Side-chain replacements in a minibinder against a TetR-family regulator

The target was a TetR-family transcriptional regulator from Coriobacteriia, or possibly one domain of it. The site lay among helices and loops toward its amino terminus.

Target sequence: MTAVQSSSREKILAAARNEFWKHGFEKASLRTIAQQTHMTTGAIYGYFTSKQALFDALVEPAAAGLLALFEKAQEDFYALSPDKQGMEAMLDYTLAVSKRITEALYANRDSFLLVLEKAGGTPWENYVDRFVEIEVKSTAEYIEICNARSNESMSPISGILAHALARSYFSCVFEIFYNEPDEGIAATYIQELVYFYHSGYASLFDKLRS

Starting minibinder: DEEIIATIEMIKYLTSRMQELDKALQELDDKDDIEEGLKLEEKMSQAYHEYRSNMDKLKKLLNQ

All structures and effects on binding were computed rather than measured. In the starting model, the binder's first helix and the following loop met target R31 and T40 to G42, while its second helix ran from target S29 to target Y45 and T49. Each trial made two replacements in the current lead, the best binder up to that point.

Trial 1 combined S45E and Y48F in the second helix, where the serine grazed target Y45 and the tyrosine lay against target Y45 and T49. The pair left a stronger predicted binder and was carried forward. Binder E45 now rested on target Y45 and S50 and hydrogen-bonded to the K51 backbone. Binder F48 kept the tyrosine's contacts, and binder H49 gained a hydrogen bond to the target T49 backbone. Glutamate's longer reach may have helped, although neither replacement was tested alone.

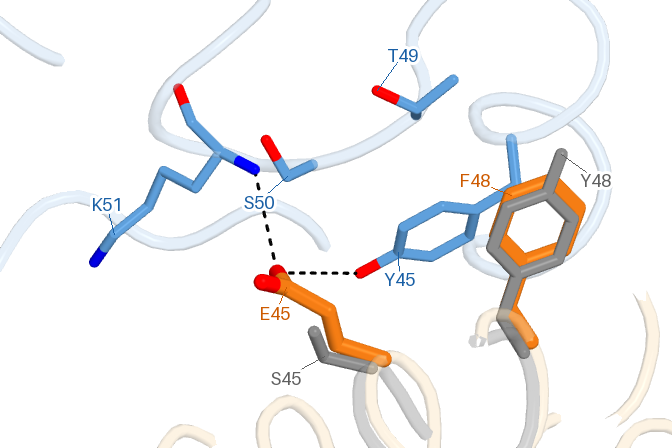
S45E and Y48F beside target Y45, T49, S50 and K51, with old side chains gray, new ones orange and target residues blue. Each close-up shows one of several predicted models, with close polar atoms joined by dashes; the text follows the consensus of the predictions, so the two can differ.

Trial 2 introduced L28Q, at a loop leucine touching target R31, and E45Y, at the glutamate bonded to target K51. With these adopted, the binder was predicted to hold far more loosely. No reliable placement emerged, so any explanation was tentative, but a bulky ring probably could not reproduce the glutamate's backbone bond.

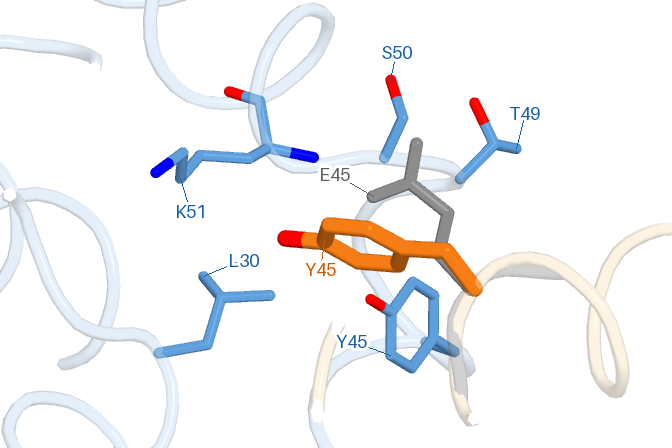
E45Y, overlaid on the earlier pose, near target Y45, S50 and K51.

Trial 3 made E45G and F48I, changing two residues that lay against target Y45. Against the current lead, the variant likely lost heavily on binding, and its position was uncertain. Glycine offers no side chain and isoleucine no flat ring, so packing plausibly suffered.

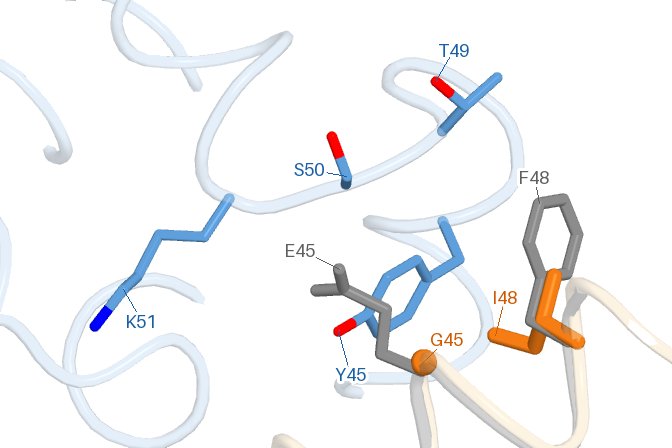
E45G and F48I near target Y45, T49, S50 and K51.

Trial 4 paired D22Q with L38G. The first-helix aspartate hydrogen-bonded to target T40 and the backbone of T41 and G42, and the second-helix leucine touched target S29. Affinity was expected to fall sharply, and no dependable complex was found. A neutral amide may have suited that backbone less well than a carboxylate, or glycine may have loosened the helix.

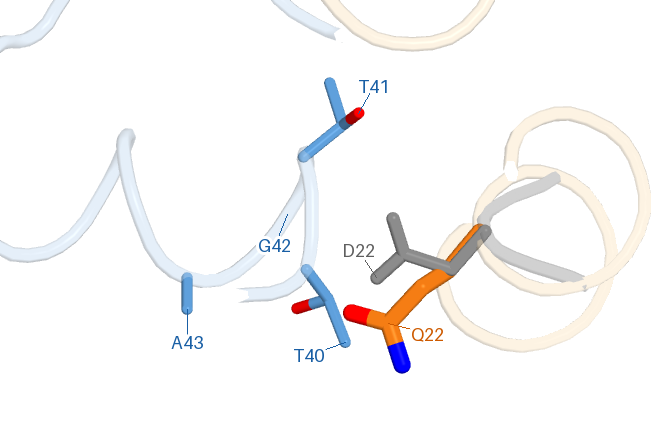
D22Q, overlaid on the earlier pose, near target T40 to A43.

Trial 5 combined L38F and E41Q, both beside target S29. The second-helix glutamate hydrogen-bonded to that serine and to the backbone of target L30 and R31. The replacements left a much weaker predicted binder that could not be placed with confidence. Backbone amides favor charged acceptors, so the lost charge was a plausible cause, as was crowding by phenylalanine.

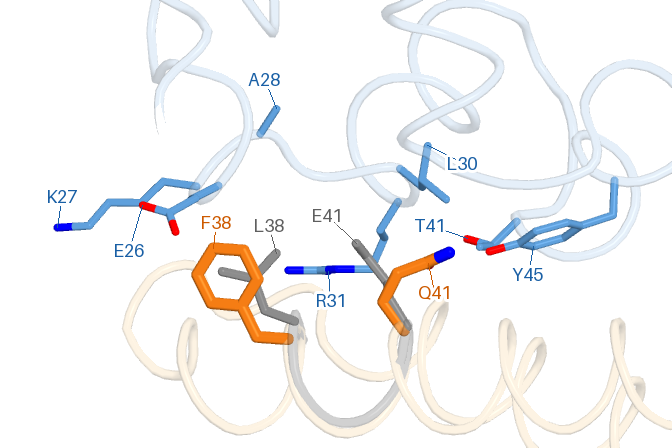
E41Q and L38F, overlaid on the earlier pose, near target K27, L30 and R31.

Trial 6 repeated E41Q with F48T, which removed the ring lying on target Y45 and T49. Once these were made, modelled binding was far looser, with no settled arrangement. The pair probably weakened a polar anchor and a packing contact together.

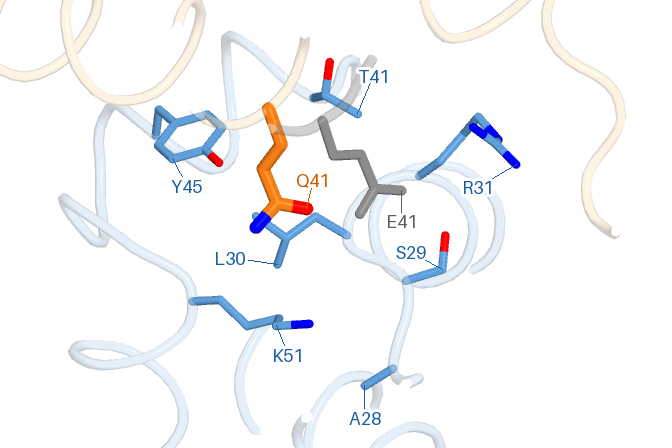
E41Q near target S29, L30 and R31.

Trial 7 tested E41W and H49K, replacing residues bonded to the target backbone at L30 and R31 and at T49, respectively. The variant was predicted to lose to the current lead by a wide margin. Its contacts were unresolved, but tryptophan seemed ill suited to a place where a carboxylate had accepted hydrogen bonds.

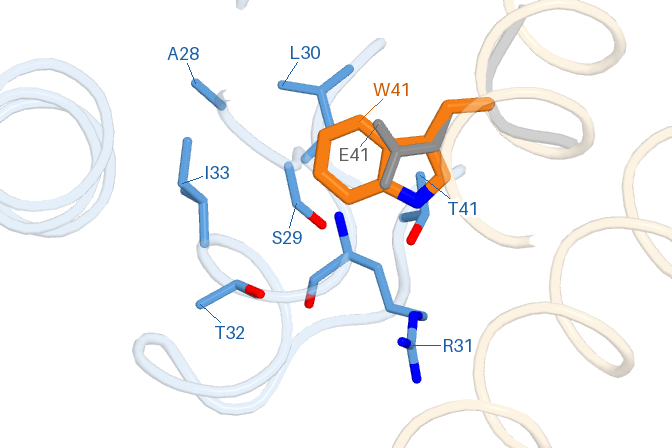
E41W, overlaid on the earlier pose, near target S29, L30 and R31.

Trial 8 made E41D, shortening the acid bonded to target S29, L30 and R31, and F48Y, restoring the tyrosine beside target Y45 and T49. Predicted affinity decreased greatly. Binder D41 reached only target L30, whereas binder Y48 kept its packing and added a hydrogen bond to the target Y45 backbone. The acid's shorter reach was therefore the likelier cause.

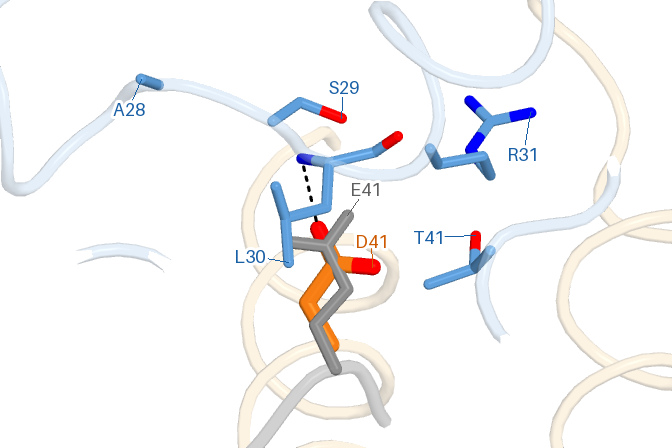
E41D near target S29, L30 and R31.

Trial 9 combined D22E, lengthening the acid bonded to target T40 to G42, with I34H, at a second-helix position lacking steady contact. The result was a stronger binder in the model and became the current lead. Binder E22 kept the backbone bonds and lay against target T40 and T41, giving up the hydrogen bond to T40. Binder H34 bonded to the backbone of target K27, and binder E35 formed a salt bridge with that lysine. Either the added packing or the wider interface could have explained the gain.

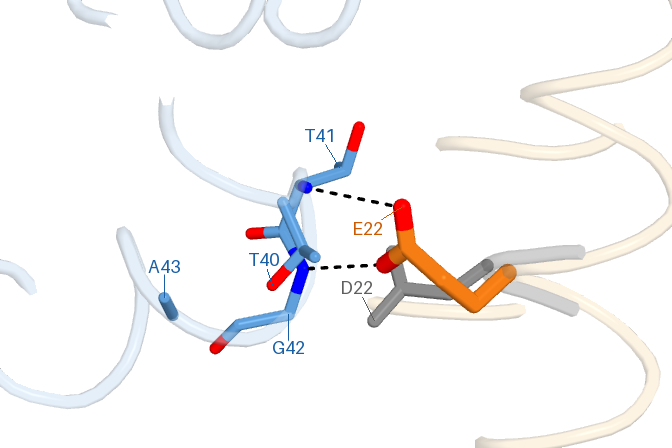
D22E near target T40, T41 and G42.

Trial 10 introduced L38E and R52Y. The leucine rested on target K27 and S29, and the arginine only brushed target T49. With both adopted, the binder was expected to hold much more loosely, and its placement was unreliable. An added acid near binder E35 and E41 may have brought repulsion, although the tyrosine could also have contributed.

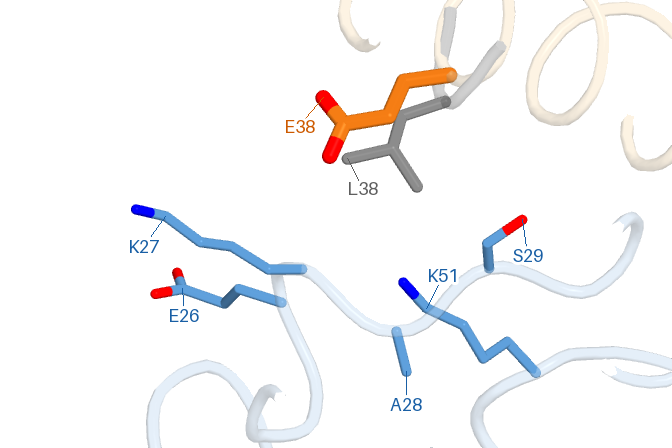
L38E near target E26, K27 and S29.

Trial 11 made E22K and E35V, replacing the acids that met target T40 to G42 and target K27. Against the current lead, this was a large predicted loss. The binder sat differently, with its K22 against target Y45 and its V35 making no lasting contact. Lysine cannot accept hydrogen bonds from backbone amides and valine cannot form a salt bridge, which probably released both attachments.

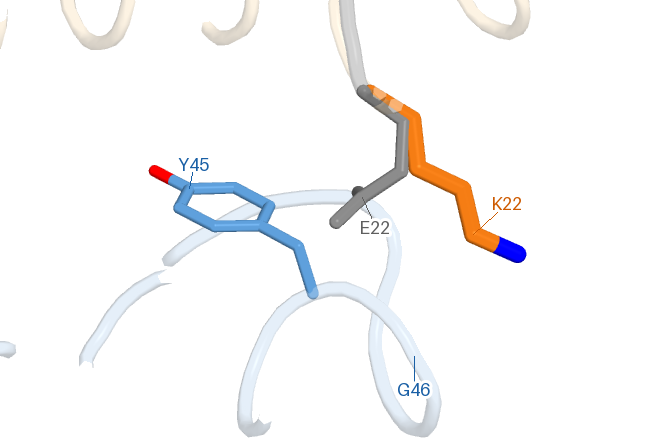
E22K near target Y45 and G46, with the old binder overlaid on the new pose.

Trial 12 shortened two acids through E35D and E41D, the first paired with target K27 and the second bonded to target S29, L30 and R31. Affinity was predicted to decrease. Binder D35 kept the salt bridge and D41 kept the backbone bonds, but contact with target S29 was lost at position 41, as in trial 8. Charge alone was apparently not enough there.

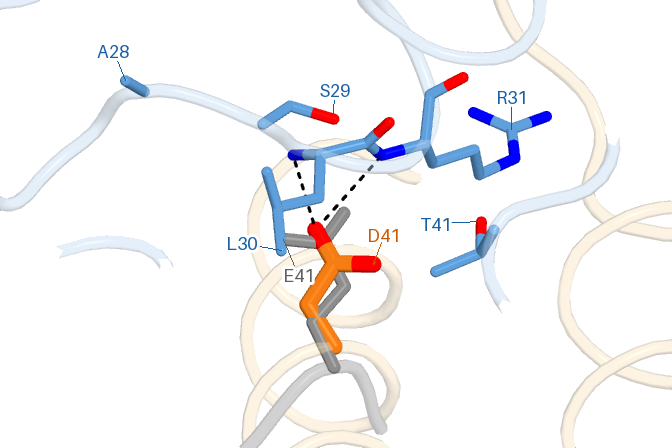
E41D beside target S29, L30 and R31.

Trial 13 paired D30G with M44F. The loop aspartate formed a salt bridge with target R31 and a hydrogen bond with Q35, and the second-helix methionine touched target Y45. The pair left an about equally good predicted binder and was not retained. Binder F44 covered target G42 as well as Y45, and binder E45 gained a hydrogen bond to that tyrosine. Binder D29 took over the contacts of D30, while binder L28 left target R31. Gains and losses may have cancelled.

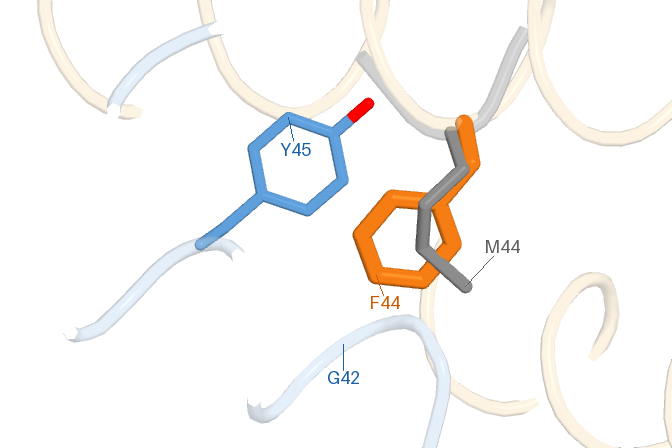
M44F near target G42 and Y45.

Trial 14 made E22N and L25G in the first helix, where the glutamate met target T40 to G42 and the leucine lay on target R31 and T41. Once they were adopted, computed binding was far looser, with no trustworthy arrangement. Lost charge, lost packing and a more flexible helix were all possible causes.

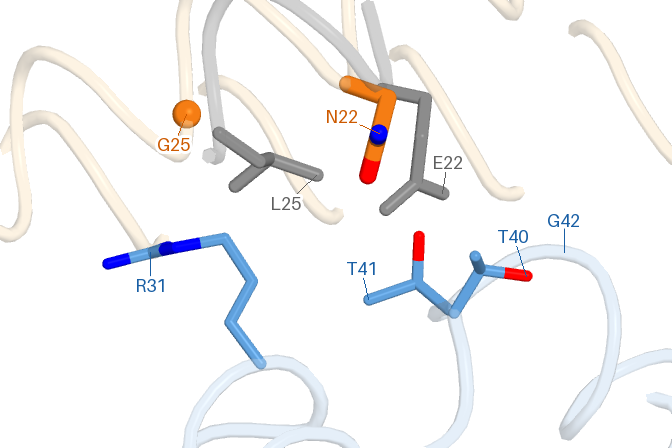
E22N and L25G near target R31 and T40 to G42.

Trial 15 combined M44F, at the methionine touching target Y45, with H49Q, at the histidine bonded to the target T49 backbone. The variant was predicted to beat the current lead on binding and succeeded it. Binder Q49 preserved the backbone bond, F44 again spanned target G42 and Y45, and binder E45 again bonded to that tyrosine. The ring plausibly filled space over the target glycine, though glutamine's share of the gain could not be separated.

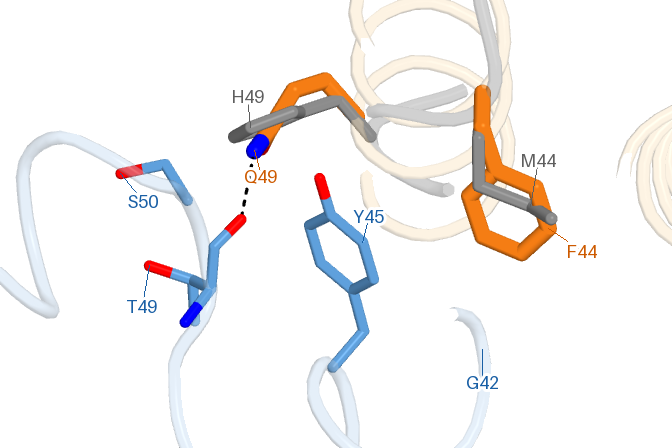
M44F and H49Q near target G42, Y45 and T49.

Trial 16 introduced L28E, at the leucine against target R31, and F48D, at the ring against target Y45 and T49. Affinity was expected to drop steeply, and the binder could not be reliably positioned. Both contacts may have depended on nonpolar surface that acids could not supply.

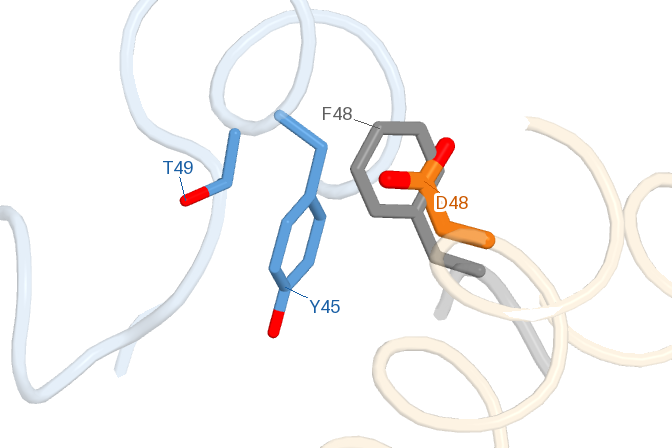
F48D near target Y45 and T49.

Trial 17 tested E22P and L38W, at residues contacting target T40 to G42 and target K27 and S29, respectively. They left a far weaker predicted binder of uncertain orientation. Proline removed the carboxylate and may have distorted the helix, while tryptophan may have been too large.

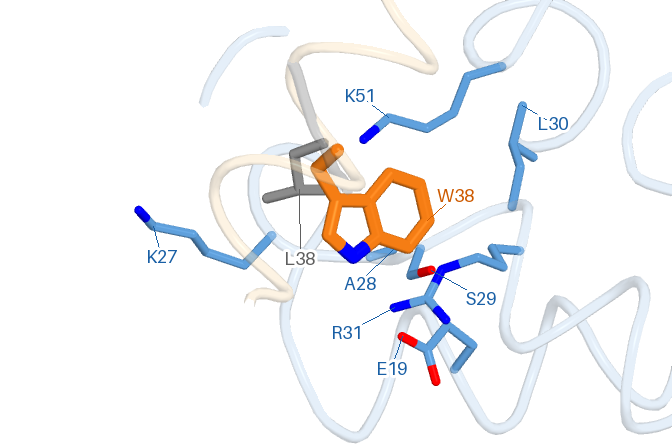
L38W, overlaid on the earlier pose, near target K27, A28 and S29.

The best design came from trial 15 and carried D22E, I34H, M44F, S45E, Y48F and H49Q. Its interface was modelled with confidence, and it was predicted to bind far better than the starting design.

Final sequence: DEEIIATIEMIKYLTSRMQELEKALQELDDKDDHEEGLKLEEKFEQAFQEYRSNMDKLKKLLNQ

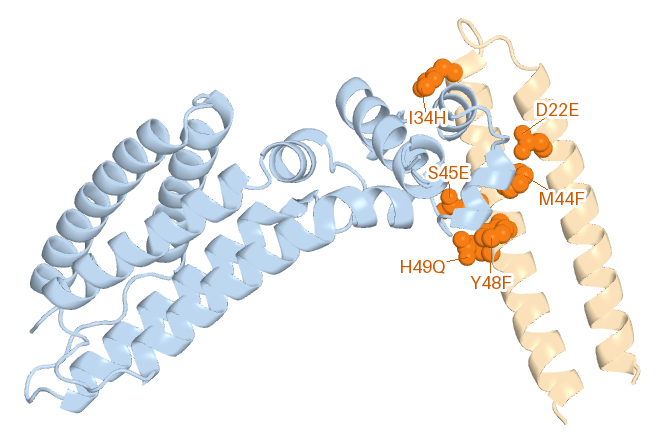
The final complex, with the target pale blue, the binder pale orange and side chains that differ from the start as orange spheres.

Overall, the predictions favored two acidic anchors directed at the target backbone: glutamate at binder position 41 for target S29 to R31, and an acid at position 22, glutamate in the best design, for target T41 and G42. Around target Y45 they favored phenylalanines at binder positions 44 and 48, glutamate at 45 and a hydrogen-bonding side chain at 49. Binder leucines 25, 28 and 38 supplied packing, binder H34 and E35 engaged target K27, and a loop acid met target R31. Because replacements came in pairs, individual preferences remained inferences. The predictions nevertheless argued against removing either anchor's charge, shortening binder E41, losing the ring at binder position 48, exchanging the interface leucines, or placing glycine or proline at helical contact positions.